The target is a DUF1722 domain-containing protein from Salinicoccus.

Target sequence: MKERGRIEQLWAHEKYSVMYHSQSHYERIRAALKNEPTFETVVSLIESAKAVPPAQGSMTNAFDHMWGYFKNICNEAEKEQYREMKRAFLSGNIAGATLITFLHHLSEKYEVDYLLQSSLLQSEE

Starting nanobody, numbered sequentially along the chain: QVQLQESGGGLVQAGGSLRLSCAASGQTDDIETMGWFRQAPGKEREFVALISLLSGSTYYADSVQGRFTISRDNAETTVYLQMNSLKPEDTAVYYCAANEDLFGTSARGYLYWGQGTQVTVSS

Backbone model:
């Protein structure tokens, strides 16, 4: 597999973890990806992103992006559950891990392979 | 919140060429892949071509490899499908699709779709 293919697989695996931790790092890495980076450079940038403590805003942004895969295919009960869980998360009443678990369950149910390979959903943290 | 507008379809004789365009508008900052699918009457929608907006890498279905070329306009989120050496079996409605993630030959993985443009290749 060529270095560019390895980089793209790495990004597919880590993108939502990066977004969860920091929107600004997410944007920097996307810009770097357009400029023929080395694999090592992308690994380093991802590690730097994941070192940023996640904030409620960046976590919610990652959740909403992953939710996009389901909002037009899931049932009404699942839509209501996401809405309720997000409200509870924003109010501090549930942890982000609860939303991760829910999105993982939907990814399995609806067979969204791209999300199933995401490090964020595999972390269960 | 992404809208895709296709253009360039029409009627053409076998062996001829057409160029399809797809312009994306709205909240396009997170789009990483754009591509083309097609659907002939009575058949399932099938993958034709895709391009990564991050790297420029392209992928093609075997049935169009060497005849079709996907390309992009870096200044705007617009992709093109140059279709050469057209055959009657290329007759279909062609749909533009976009996704926020890299790589996807399955229609199910695409978040945004255009309305489709008819391509008819007469023998």
């Amino acid at each position: 597999m060529k270095e560019r293919g390895r980089i793209e697989q790495l990004w597919a695996h880590e993108k939502y973890s990066v977004m969860y931790h920091s929107q600004s790092h997410y944007e920097r890495i996307r810009a770097a990806l357009k400029n023929e980076p080395t694999f090592e450079t992308v690994v380093s940038l991802i590690e730097s992103a994941k070192a940023v403590p996640p904030a409620q805003g960046s976590m919610t942004n990652a959740f909403d992006h992953m939710w996009g895969y389901f909002k037009n295919i899931c049932n009404e009960a699942e839509k209501e559950q996401y809405r309720e869980m997000k409200r509870a998360f924003l109010s501090g009443n549930i942890a982000g891990a609860t939303l991760i678990t829910f999105l993982h369950h939907l990814s399995e149910k609806y067979e969204v392979d791209y999300l199933l390979q995401s490090s964020l959903l595999q972390s269960e943290e | 919140q992404v809208q895709l507008q296709e253009s360039g379809g029409g009627l053409v004789q076998a062996g001829g060429s057409l160029r399809l365009s797809c312009a994306a508008s709205g909240q396009t900052d997170d789009i990483e892949t754009m591509g083309w699918f097609r659907q002939a009457p009575g058949k399932e929608r099938e993958f034709v071509a895709l391009i990564s907006l991050l790297s420029g890498s392209t992928y093609y279905a075997d049935s169009v490899q060497g005849r079709f070329t996907i390309s992009r306009d870096n200044a705007e989120t617009t992709v093109y499908l140059q279709m050469n050496s057209l055959k009657p079996e290329d007759t279909a409605v062609y749909y533009c699709a976009a996704n926020e993630d890299l790589f996807g030959t399955s229609a199910r993985g695409y978040l945004y779709w255009g309305q489709g443009t008819q391509v008819t290749v007469s023998s």

All structures and outcomes here are computed predictions, not laboratory measurements.

## Variant 1: E32I

The E32I form of the binder is predicted to grip the target far less tightly than its parent, the starting design. In CDR1, Glu32 forms salt bridges with target Lys15 and Arg30 and a hydrogen bond with Trp11. Isoleucine's side chain can make none of these, which probably explains why the variant has no reliable binding pose.

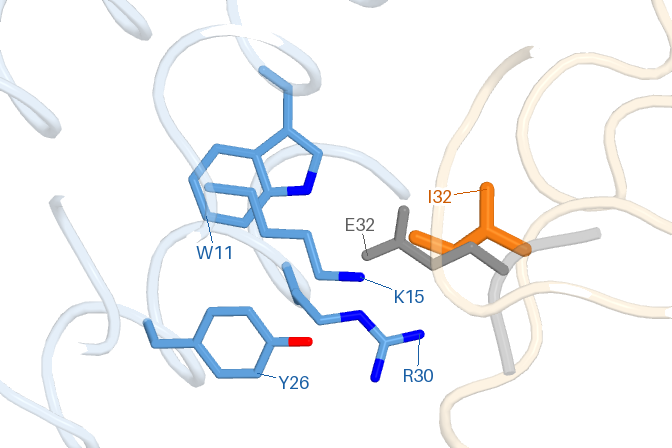
E32I beside target Trp11, Lys15 and Arg30, with the old side chain gray, the new one orange and target residues blue. Throughout, dashed lines are the polar contacts of just the one model drawn; the text goes by what most predictions agree on, which may be fewer bonds.

## Variant 2: D30N+D101W

With D30N+D101W, the target is expected to find the binder a looser partner. The parent's Asp30 hydrogen-bonds to target Tyr26, while Asp101 in CDR3 pairs with target Lys15 and bonds to Tyr16, Tyr69 and Tyr114. The variant cannot be placed confidently. A bulky tryptophan may disrupt that polar network, but either substitution could contribute.

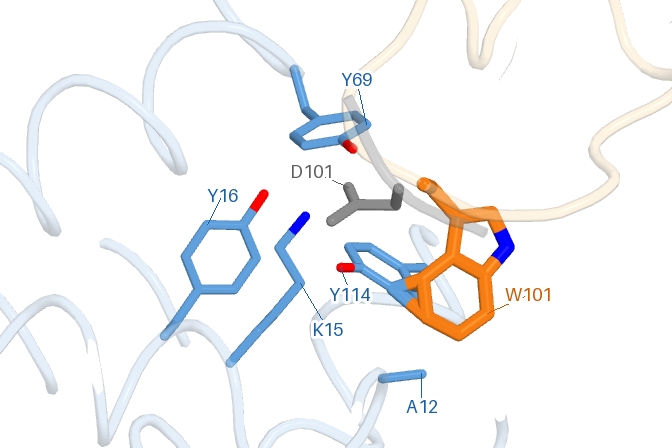
D101W among target Lys15, Tyr16, Tyr69 and Tyr114.

## Variant 3: S55D

S55D gives far weaker modelled binding than the parent. Ser55, in CDR2, rests against target Arg4 and hydrogen-bonds to Glu8. No dependable pose emerges with aspartate, plausibly because it replaces a hydrogen-bond donor with a negative charge beside that glutamate.

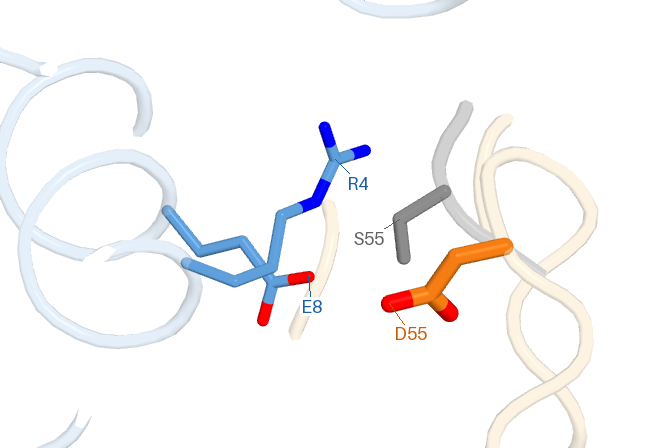
S55D near target Arg4 and Glu8.

## Variant 4: D29S+L111A

D29S+L111A appears to compromise predicted binding. Binder position 29 keeps its hydrogen bond to target Arg30, which is made through the backbone. In CDR3, however, Leu111 lies against target Tyr69, and the shorter alanine makes no lasting contact. That lost packing is the likelier cause, though it is not tested alone.

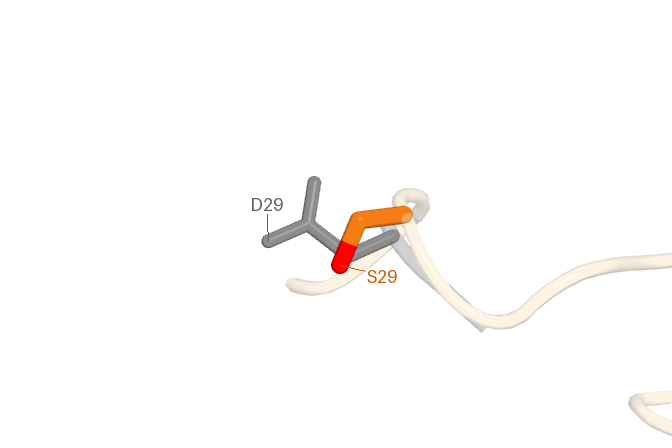
Close-up of D29S in the binder.

## Variant 5: S52D+S57G

The S52D+S57G form is predicted to hold the target much less tightly. Both CDR2 serines only graze target Glu8, and the variant's placement is uncertain, so lost contacts explain little. Aspartate might repel that glutamate, and glycine might loosen the loop.

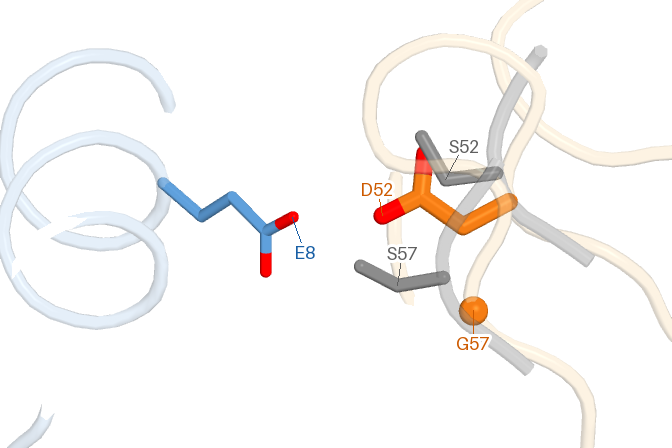
S52D+S57G with target Glu8.

## Variant 6: D29L+D30E

Introducing D29L+D30E makes the binder a looser partner in the prediction. Its Leu29 keeps the backbone bond to target Arg30, and Glu30, like the aspartate before it, engages target Tyr26 and His65. Elsewhere, binder Asp101 loses its hydrogen bond to target Tyr114, but the contacts at the substituted positions do not explain the decline.

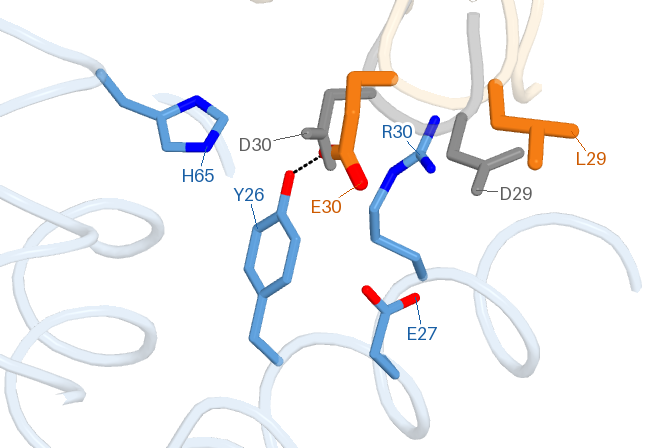
D29L+D30E beside target Tyr26, Glu27, Arg30 and His65.

## Variant 7: L54W+S55Q

With L54W+S55Q, computed binding is far weaker than the parent's. In CDR2, Leu54 normally leans on target Lys34, and Ser55 meets target Arg4 and Glu8. The variant finds no convincing pose. Enlarging both neighbors at once may crowd the loop against the target's helices.

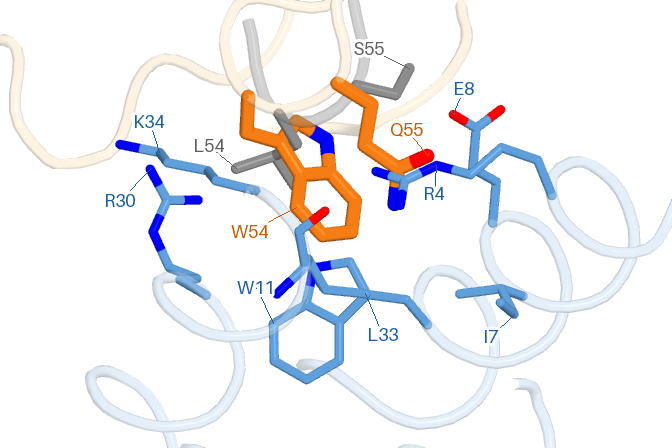
L54W+S55Q laid onto the parent's pose, near target Arg4, Glu8 and Lys34.

## Variant 8: E100D+G109Y

E100D+G109Y appears to compromise modelled binding severely. In CDR3, Glu100 hydrogen-bonds to target His65 and, through its backbone, to Lys15, while Gly109 just brushes target Tyr69. Aspartate may fall short of the histidine, or the added ring may lack room. Without a trustworthy pose, both remain conjecture.

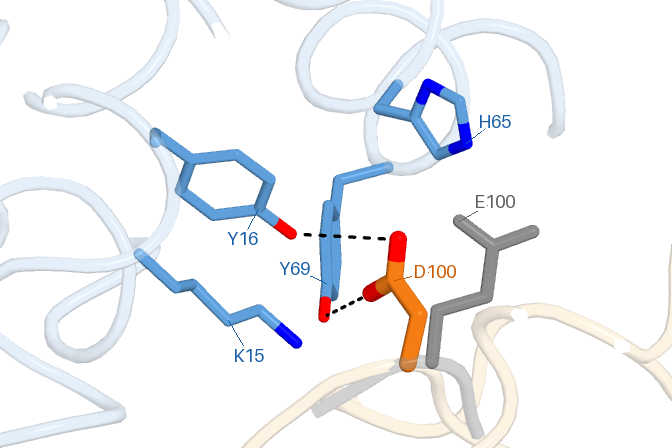
E100D among target Lys15, Tyr16, His65 and Tyr69.

## Variant 9: E32K

The E32K form is predicted to grip far less tightly. It puts a positive charge where the binder's glutamate pairs with target Lys15 and Arg30, and no reliable complex results. Since uncharged isoleucine also fares badly here, losing the acid may be damaging enough even without repulsion.

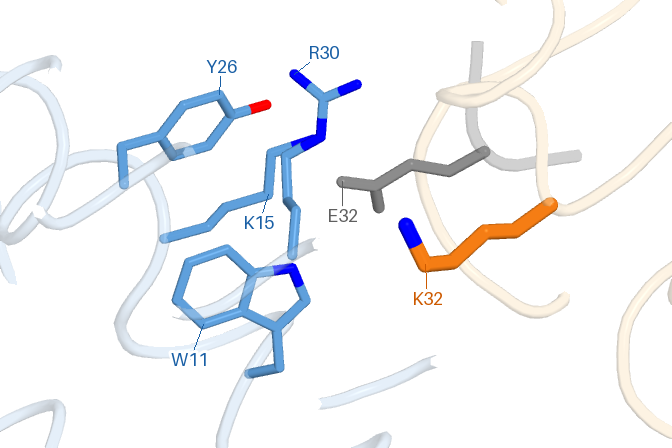
E32K beside target Trp11, Lys15 and Arg30.

## Variant 10: N99F+E100Q

If N99F+E100Q is introduced, the target is expected to find the binder an essentially unchanged partner. In CDR3, Phe99 replaces asparagine's hydrogen bond to target Tyr69 with packing. Binder Gln100 keeps the backbone bond to target Lys15 and bonds to Tyr16 and the backbone of His65. Binder Asp30, Asp101 and Leu111 give up some contact, so gains and losses may cancel. The starting design remains the parent.

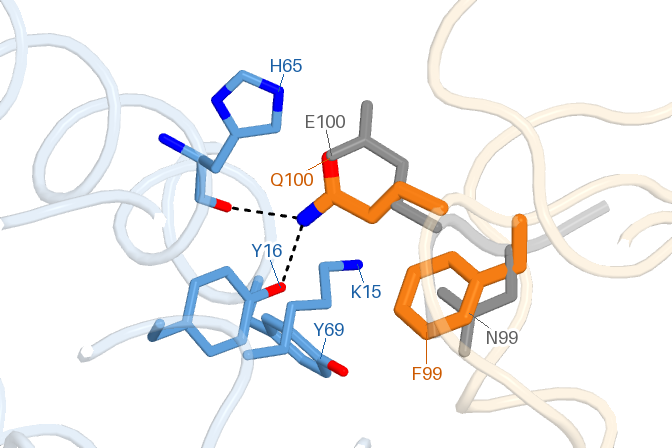
N99F+E100Q with target Lys15, Tyr16, His65 and Tyr69.

## Variant 11: S55T

The S55T variant is computed to bind more strongly than the parent. Threonine preserves serine's contacts with target Arg4 and Glu8, adding a backbone hydrogen bond to the former and packing against the latter. Binder Ser57 also gains a bond to target Glu8. The extra methyl group may seat CDR2 more snugly, and this variant becomes the parent.

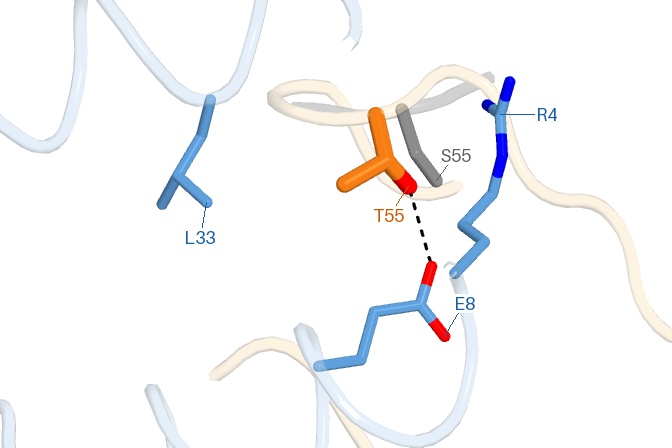
S55T near target Arg4, Glu8 and Leu33.

## Variant 12: T55S+L102F

T55S+L102F appears to weaken predicted binding. The binder's restored Ser55 keeps only the hydrogen bond to target Glu8. In CDR3, Leu102 sits against target Glu8 and Trp11, whereas phenylalanine loses the tryptophan contact. Undoing the threonine's gain could account for the decline, leaving the effect of L102F uncertain.

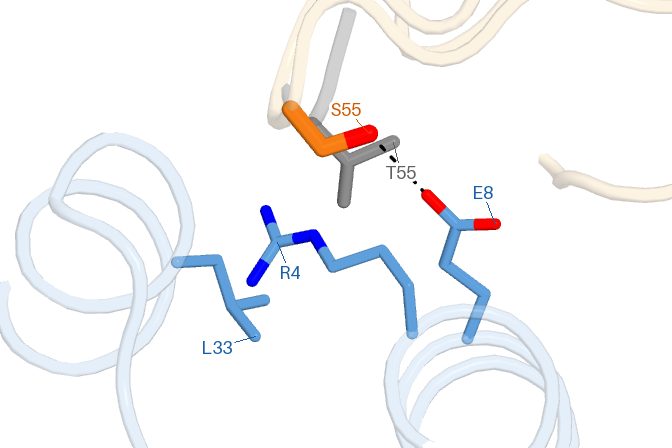
T55S near target Arg4, Glu8 and Leu33.

## Variant 13: S52N+T55L

The S52N+T55L form is predicted to grip the target more tightly. Binder Leu55 gives up threonine's hydrogen bonds but extends its packing beyond target Arg4 and Glu8 to the nonpolar Ile7, Leu33 and Pro37. Binder Asn52 bonds to target Glu8, where serine had no stable contact.

The pair seems to divide the work, one filling a hydrophobic patch while the other satisfies the glutamate. Neither can be credited alone, and both carry forward into the new parent.

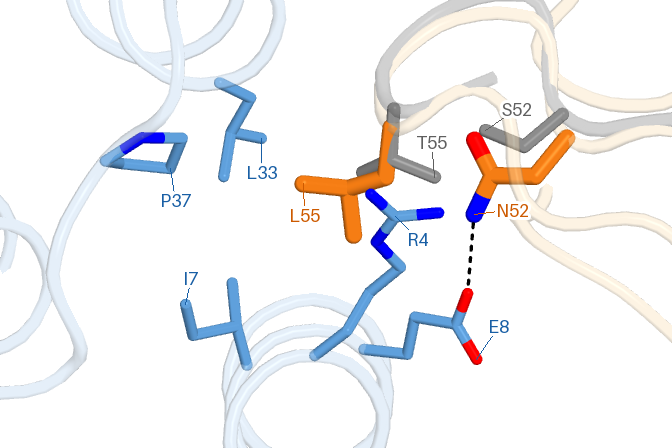
S52N+T55L with target Arg4, Ile7, Glu8, Leu33 and Pro37.

## Variant 14: L53D+L54E

With L53D+L54E, the binder is expected to be a far looser partner. In the parent's CDR2, Leu53 scarcely reaches target Lys34, but Leu54 nestles against target Arg30, Leu33 and Lys34. Acids might seem suited to those basic residues, yet the variant has no credible pose. Arginine and lysine also have long hydrocarbon stems, and nonpolar packing may matter more here than charge.

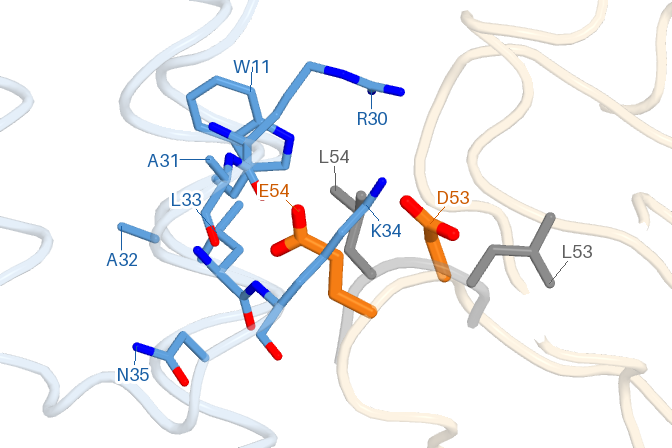
L53D+L54E laid onto the parent's pose, near target Arg30, Leu33 and Lys34.

## Variant 15: S57T+T105V

S57T+T105V gives modelled binding about as strong as the parent's. In CDR2, Thr57 retains a hydroxyl and the bond to target Glu8. Position 105 in CDR3 has no persistent target contact with either side chain. Neither substitution is kept.

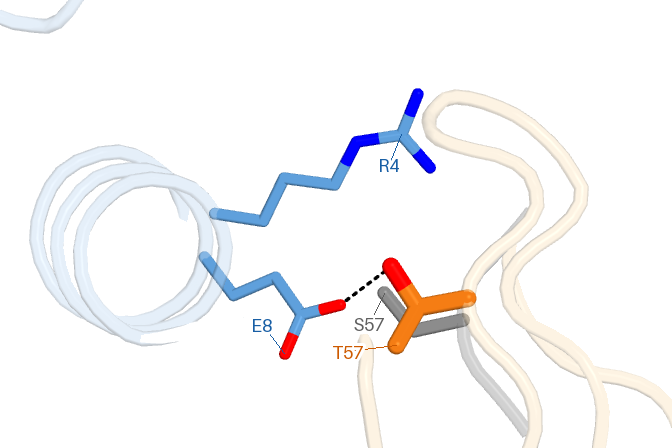
S57T beside target Arg4 and Glu8.

## Variant 16: D29Y+Y59G

D29Y+Y59G appears to boost predicted binding. In CDR1, Tyr29 keeps the backbone bond to target Arg30 and adds packing against Glu27 and Arg30. In CDR2, glycine gives up the hydrogen bond and packing that Tyr59 makes with target Glu8. The new ring's broad surface may outweigh that loss, and this variant becomes the parent.

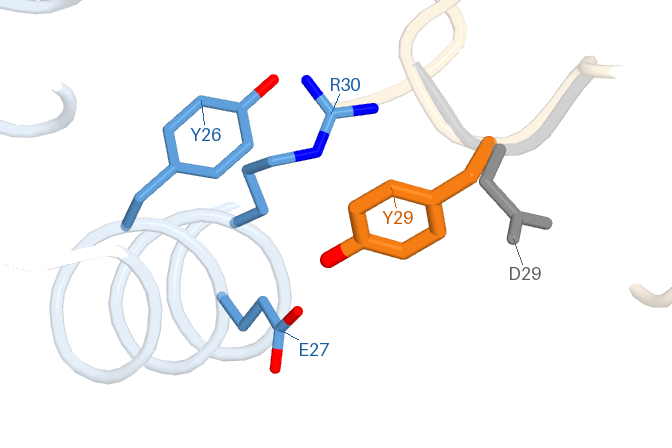
D29Y beside target Tyr26, Glu27 and Arg30.

## Variant 17: Y29D+L111F

The Y29D+L111F form is computed to grip far less tightly. Binder Asp29 keeps only the backbone bond to target Arg30. In CDR3, Phe111 touches target Gly68 as well as Tyr69, and binder Phe103 gains contact with that tyrosine while binder Asn99 loses its hold on it. Both the missing CDR1 ring and this rearrangement may contribute.

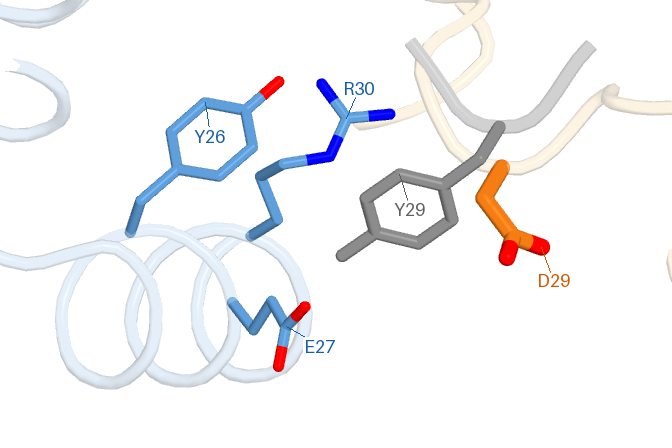
Y29D beside target Tyr26, Glu27 and Arg30.

## Variant 18: G59Y

If G59Y is introduced, the target is predicted to find the binder much the same partner. The restored CDR2 tyrosine hydrogen-bonds to target Glu8, which glycine does not, without evident benefit. This suggests that D29Y drives the gain in variant 16. The parent keeps Gly59.

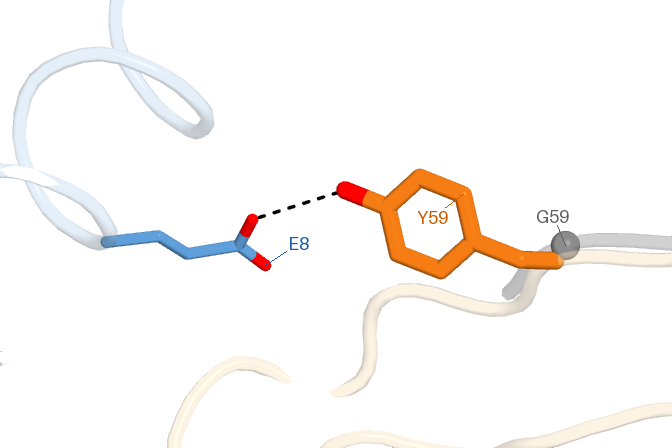
G59Y with target Glu8.

## What the target wants

The best design is variant 16, which carries D29Y+S52N+S55L+Y59G relative to the start. It has a confidently modelled interface and far better predicted binding than the starting nanobody.

Final sequence: QVQLQESGGGLVQAGGSLRLSCAASGQTYDIETMGWFRQAPGKEREFVALINLLLGSTGYADSVQGRFTISRDNAETTVYLQMNSLKPEDTAVYYCAANEDLFGTSARGYLYWGQGTQVTVSS

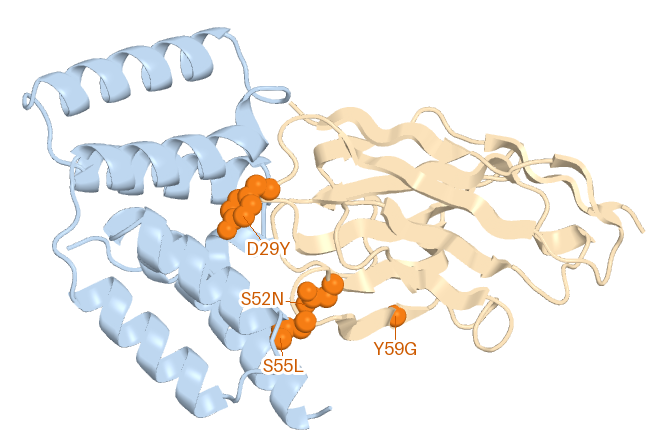
The whole final complex, with the target pale blue, the binder pale orange and side chains that differ from the start as orange spheres.

The predictions favor keeping an acidic core in the binder, most clearly Glu32 against target Lys15, Arg30 and Trp11. Binder Asp101, facing target Lys15 and the nearby tyrosines, and Asp30, facing target Tyr26, also look worth keeping, though they are changed only in pairs.

Around that core, they favor packing: a tyrosine at binder position 29 against target Glu27 and Arg30, and a leucine at 55 against target Ile7, Leu33 and Pro37. Neutral hydrogen-bond donors at binder positions 52 and 57 suit target Glu8, and leucines at 54, 102 and 111 supply further packing. Binder positions 59 and 105 tolerate the changes tried, as do 99 and 100 with N99F+E100Q.

The predictions argue against removing the acid at binder position 32, adding acids across 52 to 55, or enlarging 54 and 55 together. Opposite charges appear useful where they form defined salt bridges, but a nearby arginine or lysine is not by itself a reason to trade packing for an acid.